Side-chain recognition between a minibinder and an XRE family regulator

The target was an XRE family transcriptional regulator from Terrisporobacter.

Target sequence: MENLETVKLMSLLNNIDDESNLDDFISNTLDNSKNIRLCEYFEEVFREKNLSKSTVIKNADLDRTYGYEILRGDKKPSRDKILQLCIGGDFTLAETNKALKIGNCGELYPKIMRDSVIIFGINKNLNILRINELLSSYNVALLGYE

Starting minibinder sequence: NMSKKEKREHLKNRDRAAKQAEKDGDAKRARKILEKYKALAAEDPELEKENAEKIKKHEKALKELEAAQ

The two are predicted to dock like this:
Amino acid sequence: MENLETVKLMSLLNNIDDESNLDDFISNTLDNSKNIRLCEYFEEVFREKNLSKSTVIKNADLDRTYGYEILRGDKKPSRDKILQLCIGGDFTLAETNKALKIGNCGELYPKIMRDSVIIFGINKNLNILRINELLSSYNVALLGYE
Amino acid sequence: NMSKKEKREHLKNRDRAAKQAEKDGDAKRARKILEKYKALAAEDPELEKENAEKIKKHEKALKELEAAQ
């Protein structure tokens, strides 16, 4: 995830030269930063796209109960589950990579073949079944079989 | 190389994908999927046996779809 606040925080940290200045950063700067939760980010994007949680969970090919547990913040999803929710929610690549970063997972990286197929699918707005069809044709791990 | 478990997962997905392509009336896509389905199943005699009936049903459905076009 790349945003102006993160860039500013990194710049501040890079210029800290002793432990007392680090303590100030943690106590005053970091405590004033608001980190969005993954479930909150999902809800924001679903709202922008006028999609219900039930529709997204269905399109994500997720177990209904588990899908709702993720979206209310009760369960920490794996990287693939985040990807499934993003695909089910018609996320752009930028929105998907932001979700991955908020979920403390690696962003989609085009030099990894599996990720390049997923990037292509997201950019073409393919559903889960069609993305898995492509993944399967390249003999790489499918979404939803972990 | 995929494990036998991974091959089963891919075969399950190719069955689902072939069914959907047939339902959509997309004979070209369905043929491509079915050929990959048969090729993967043929890599292991146990997997080939497990999927024989499904492949047979897909082949019949696809031949009918192709003949209608």

All structures and binding outcomes described here were predicted by computation, and none was measured in an experiment.

The first mutant, K32R, altered a lysine in the binder's second helix that had no lasting contact with the target. It scored about level with the starting design, which remained the parent. Arginine did not engage the target either, so exchanging one positive side chain for another here probably mattered little.

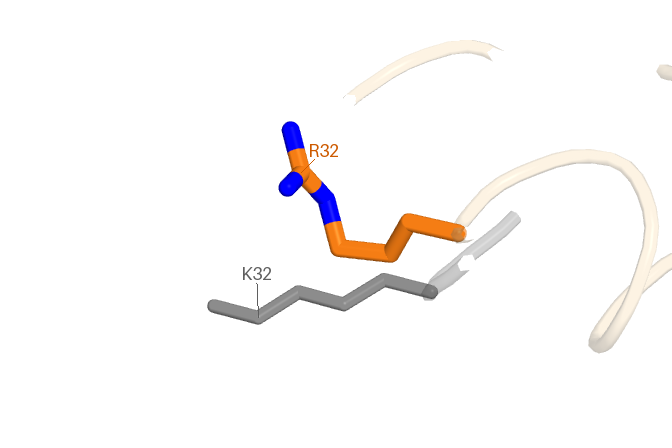
K32R, with no target residue near enough to draw; close-ups show the old side chain in gray, the new one in orange and target residues in blue. In every panel, a dashed line is a polar contact in that particular model; the description keeps to bonds found in a majority of the models.

I33V shortened the neighboring isoleucine, which rested against the target's Glu133. Predicted binding was essentially unchanged, and the parent was kept. Valine, smaller by one carbon, no longer reached the glutamate consistently, suggesting that this contact contributed little.

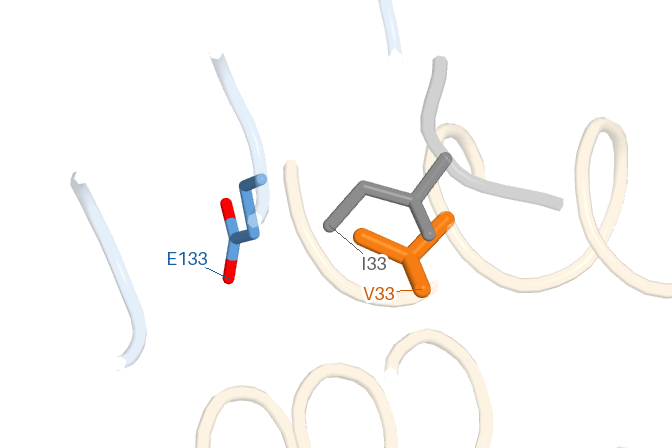
I33V beside the target's Glu133.

A17R put a long, charged side chain in the first helix, where alanine had only grazed the target's Leu129 and Glu133. The mutant scored far below the parent and was discarded. It could not be placed on the target with confidence, so its contacts were unknown. A shortage of room next to the target's helix was one plausible cause.

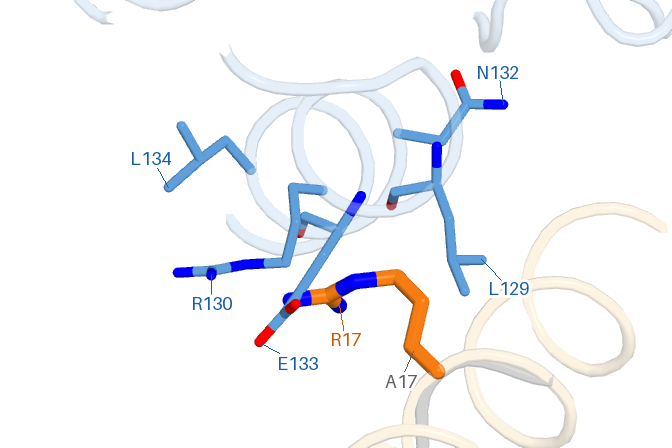
A17R laid onto the parent's pose, with the target's Leu129, Arg130, Asn132, Glu133 and Leu134.

R29N replaced a second-helix arginine with mixed surroundings. It lay against the target's Arg130 and Glu133, forming a salt bridge with the glutamate while sitting close to the other arginine's like charge. The predicted effect was negative, and the mutation was dropped. No reliable binding arrangement emerged, which left the cause uncertain.

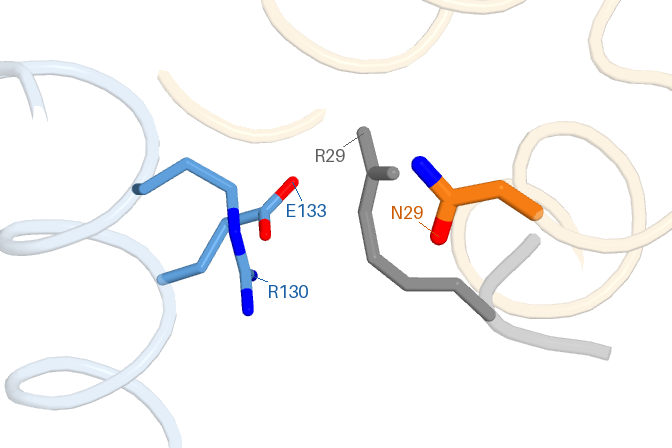
R29N near the target's Arg130 and Glu133.

R29H tried histidine in place of the same arginine, between the target's Arg130 and Glu133. This mutant scored much as the parent did and was not adopted. Histidine leaned against Arg130 and hydrogen-bonded to Glu133. A largely neutral ring could apparently offset the lost salt bridge, perhaps by keeping both partners while easing the repulsion.

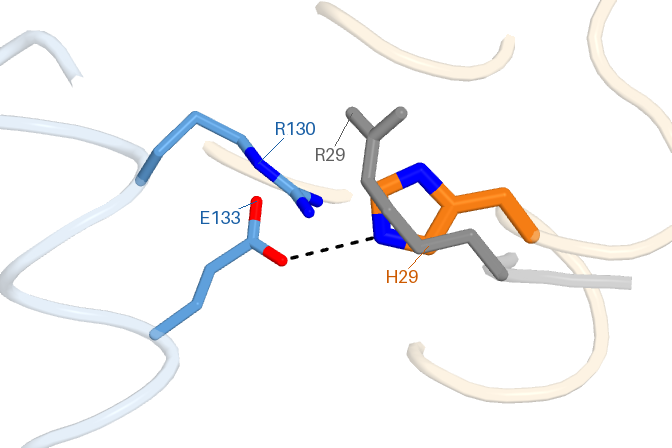
R29H with the target's Arg130 and Glu133.

A17I returned to the alanine that brushed the target's Leu129 and Glu133, this time with a branched hydrocarbon. The mutant was predicted to bind more weakly, so alanine stayed. Once again the position of the binder on the target was uncertain. Since a charged and a nonpolar replacement had both lost ground, size seemed a likelier obstacle than polarity.

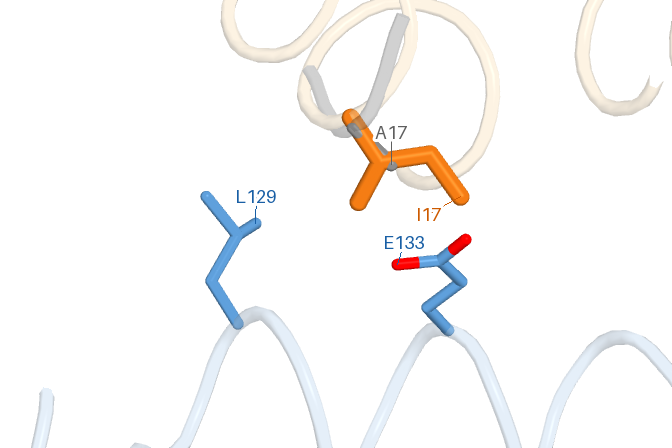
A17I next to the target's Leu129 and Glu133.

K12R changed a first-helix lysine that made glancing contact with the target's Tyr145. The modelled interaction held roughly steady, and the parent stood. Arginine settled more fully against the tyrosine, as its flat guanidinium group often does with aromatic rings, but the extra contact brought no evident benefit.

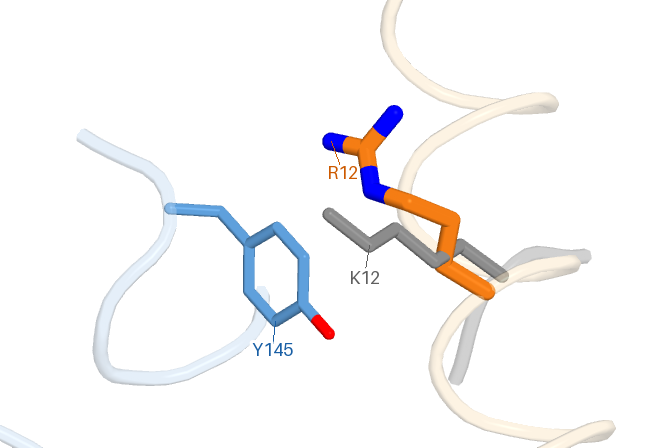
K12R alongside the target's Tyr145.

R29D reversed the charge of the binder arginine that paired with the target's Glu133 and lay near its Arg130. The predicted effect was neutral, and the mutation was set aside. Aspartate formed a salt bridge with Arg130 instead. Elsewhere, the binder's Arg14 paired with Glu133, and its Asn13 and Arg16 engaged the target's Leu129. Its Met2 and His10 left the target's Asn139, and His10 lost a hydrogen bond to the backbone of the target's Val140. These gains and losses may have cancelled.

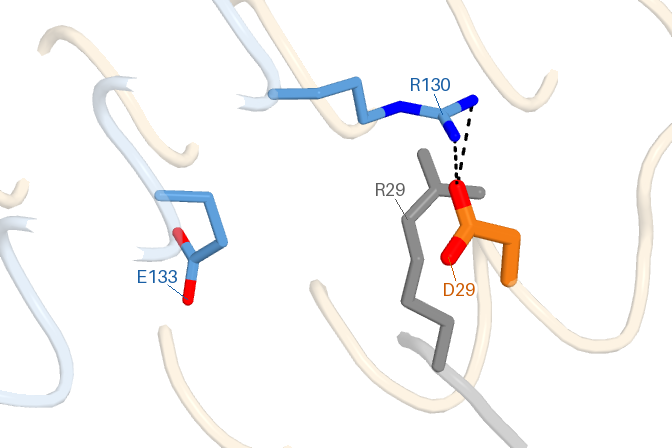
R29D with the target's Arg130 and Glu133.

N13F placed an aromatic ring in the first helix. The original asparagine touched the target's Asn132 and Leu142 and hydrogen-bonded to the backbone of Asn132. Predicted binding was far stronger, and this mutant became the parent. Phenylalanine gave up the hydrogen bond but nestled among the target's Leu129, Asn132, Glu133, Ser136, Leu142 and Tyr145. It probably filled a partly hydrophobic hollow between helix and loop that asparagine had occupied poorly. The binder's Arg16 also gained a hydrogen bond to Tyr145 and its Glu9 met the target's Glu146, while its Ile33 drew away from Glu133.

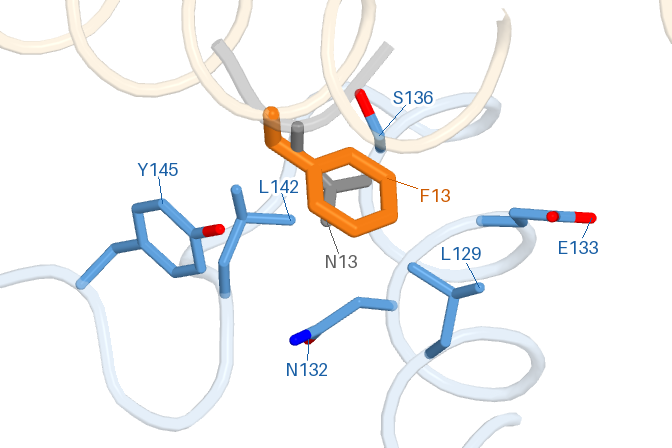
N13F among the target's Leu129, Asn132, Glu133, Ser136, Leu142 and Tyr145.

M2N, made on this new parent, changed the methionine in the binder's N-terminal loop that lay against the target's Asn139. The modelled interaction got weaker, and methionine was retained. The shorter, polar asparagine found no stable partner. The binder's His10 also lost its hydrogen bond and packing with the target's Ser136. New contacts, including His10 with the target's Tyr145 and the binder's Lys36 with Asn139, did not compensate. Methionine may have helped hold this end of the binder in position.

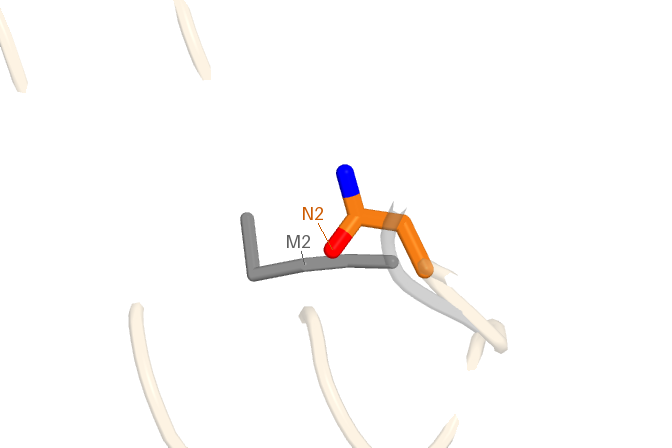
M2N, with the parent binder laid onto the mutant's pose and no target residue close enough to show.

R16L removed a first-helix arginine that formed a salt bridge with the target's Asp61 and a hydrogen bond with its Tyr145. The mutant scored above the parent and replaced it, carrying N13F/R16L forward. Leucine had no persistent contact with the target, although the binder's Ile33 regained Glu133 and its Glu9 parted from Glu146. The contacts did not explain the gain. Exposed polar interactions can be worth little in competition with water, and leucine may have suited the helix beside the binder's Phe13.

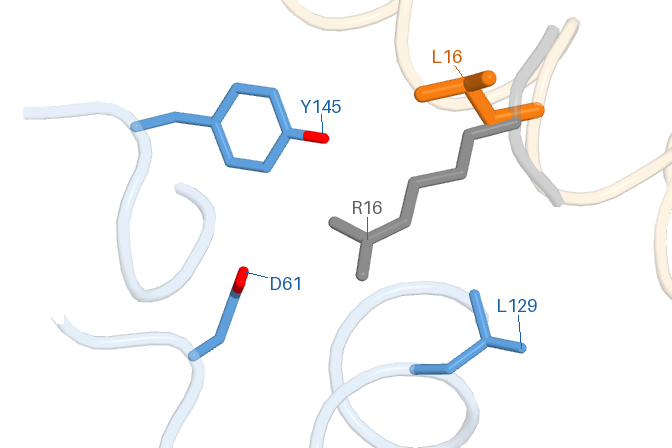
R16L with the target's Asp61, Leu129 and Tyr145.

E9P introduced proline into the first helix, at a glutamate that only skimmed the target's Leu142 and Tyr145. Predicted binding was weaker, and the mutation was rejected. Proline kept the same faint contacts, but the binder's Ala17 and Ile33 both lost touch with the target's Glu133. Because proline lacks a backbone amide hydrogen, it may have distorted the helix and shifted residues farther along.

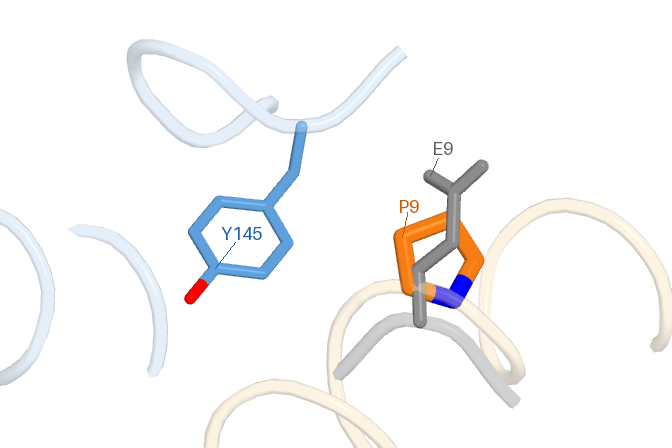
E9P near the target's Tyr145.

R14T shortened a first-helix arginine that hydrogen-bonded to the backbone and side chain of the target's Ser136 and to its Asn139. The predicted effect was strongly negative, so the parent was unchanged. Threonine made only marginal contact with Ser136. The binder's Lys36 left the target's Ser137 for a hydrogen bond with Asn139. Threonine probably lacked the reach and the hydrogen-bond donors to reproduce the arginine's network.

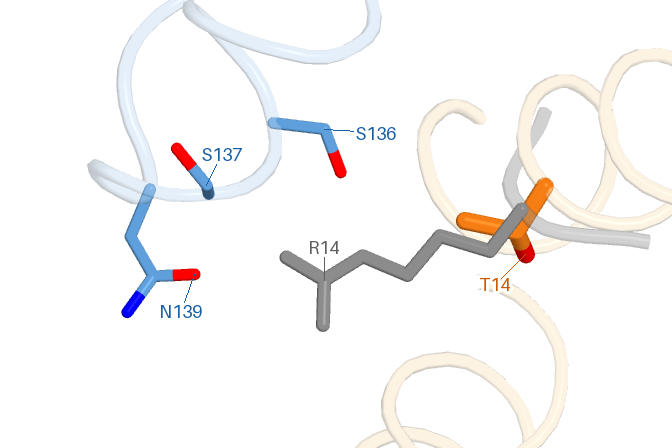
R14T with the target's Ser136, Ser137 and Asn139.

R14D substituted an acid for the same arginine, the partner of the target's Ser136 and Asn139. This mutant was predicted to bind much more weakly and was not kept. Aspartate hydrogen-bonded to the Ser136 side chain but not to its backbone or to Asn139. The binder's Lys36 moved from Ser137 to Ser136, while its His10 lost hold of that serine. A carboxylate cannot donate to a backbone carbonyl, which may have been part of the cost.

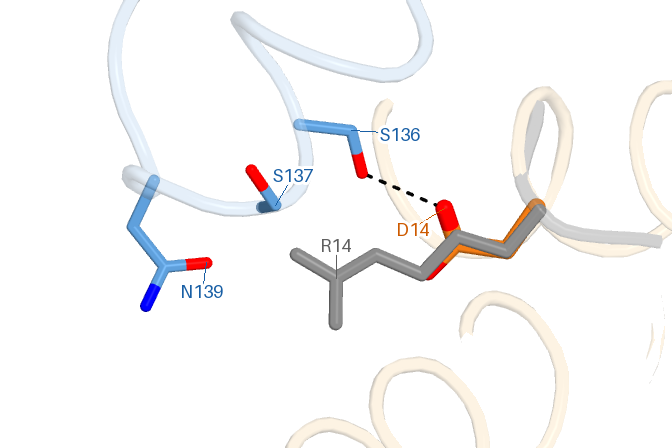
R14D with the target's Ser136, Ser137 and Asn139.

R14Y offered a large ring bearing a hydroxyl in place of the arginine's bonds to the target's Ser136 and Asn139. The modelled interaction became far weaker, and arginine remained. Tyrosine kept only a hydrogen bond to the Ser136 side chain. The binder's Glu9 reached Tyr145 on the target, but its Met2 and His10 lost Asn139, and His10 lost the Val140 backbone. Together, the substitutions suggested that the site needed a long, flexible donor able to bridge the end of the target's helix and the following loop.

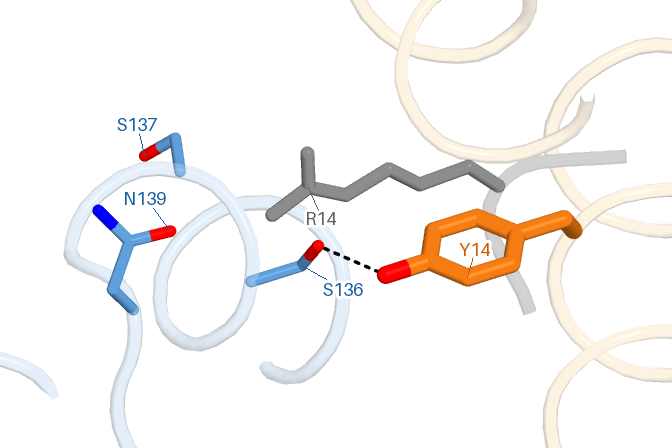
R14Y with the target's Ser136, Ser137 and Asn139.

R29K kept the positive charge of the binder arginine, which in this parent rested against the target's Arg130 and formed a salt bridge with Glu133. The mutant scored far below the parent and was abandoned. Lysine preserved both the salt bridge and the nearby like charge, but lost the packing against Arg130. The binder's Ala17 and Ile33 left Glu133 and its Lys36 left Ser137, while its Glu9 and Lys12 met the target's Tyr145. The binder may have tilted. No simple rule of charge or packing explained why histidine and aspartate had been tolerated, albeit in an earlier parent, when asparagine and lysine were not.

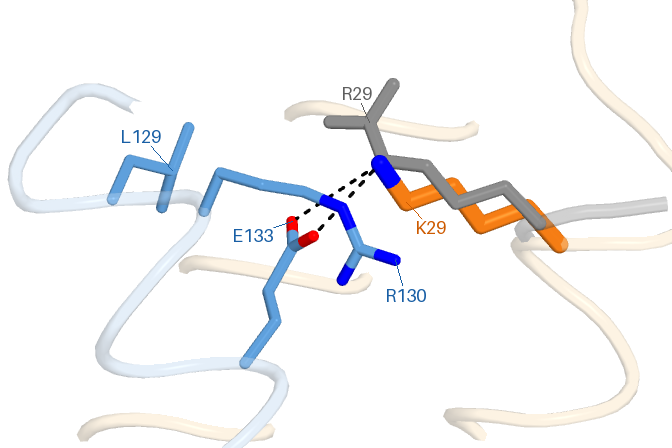
R29K with the target's Leu129, Arg130 and Glu133.

K36M exchanged a second-helix lysine, which lay against the target's Ser137, for an uncharged side chain of similar length. The mutant was predicted to bind more tightly and became the parent. Methionine kept the same contact, so no new interaction accounted for the gain. It may have covered the serine without the cost of drawing a charged group partly out of water.

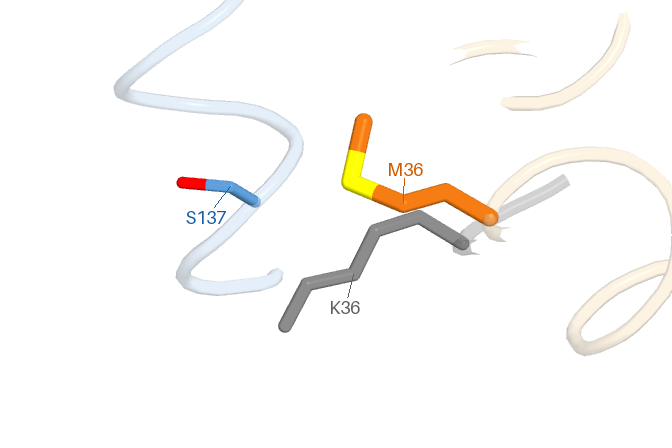
K36M beside the target's Ser137.

The best design overall was N13F/R16L/K36M. It scored far above the starting minibinder, and its interface was predicted with confidence.

Final sequence: NMSKKEKREHLKFRDLAAKQAEKDGDAKRARKILEMYKALAAEDPELEKENAEKIKKHEKALKELEAAQ

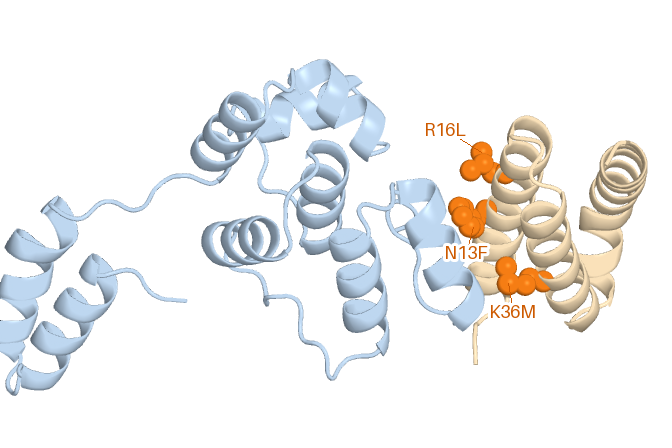
The final complex, with the target in pale blue, the binder in pale orange and the side chains that differ from the start as orange spheres.

The predictions favored a binder that combined hydrophobic filling with well-placed hydrogen bonds. An aromatic ring at binder position 13, seated among the target's Leu129, Asn132, Leu142 and Tyr145, gave the largest gain. Arginine was preferred at position 14, bonding to the target's Ser136 and Asn139. The binder's His10 engaged Ser136 and the Val140 backbone, and its Gln20 touched Leu129, although neither was tested by mutation. Methionine was favored at position 2, against the target's Asn139, and at position 36, against its Ser137, as was leucine over arginine at position 16. Arginine remained a sound choice at position 29, facing the target's Arg130 and Glu133, while conservative changes at binder positions 12, 32 and 33 made little difference.

The predictions argued against bulk at binder position 17, proline at 9, asparagine at 2 or 29, lysine at 29, and threonine, aspartate or tyrosine at 14. They also cautioned against judging a residue by charge alone, since one mutant improved while losing a salt bridge and another fell sharply while keeping one.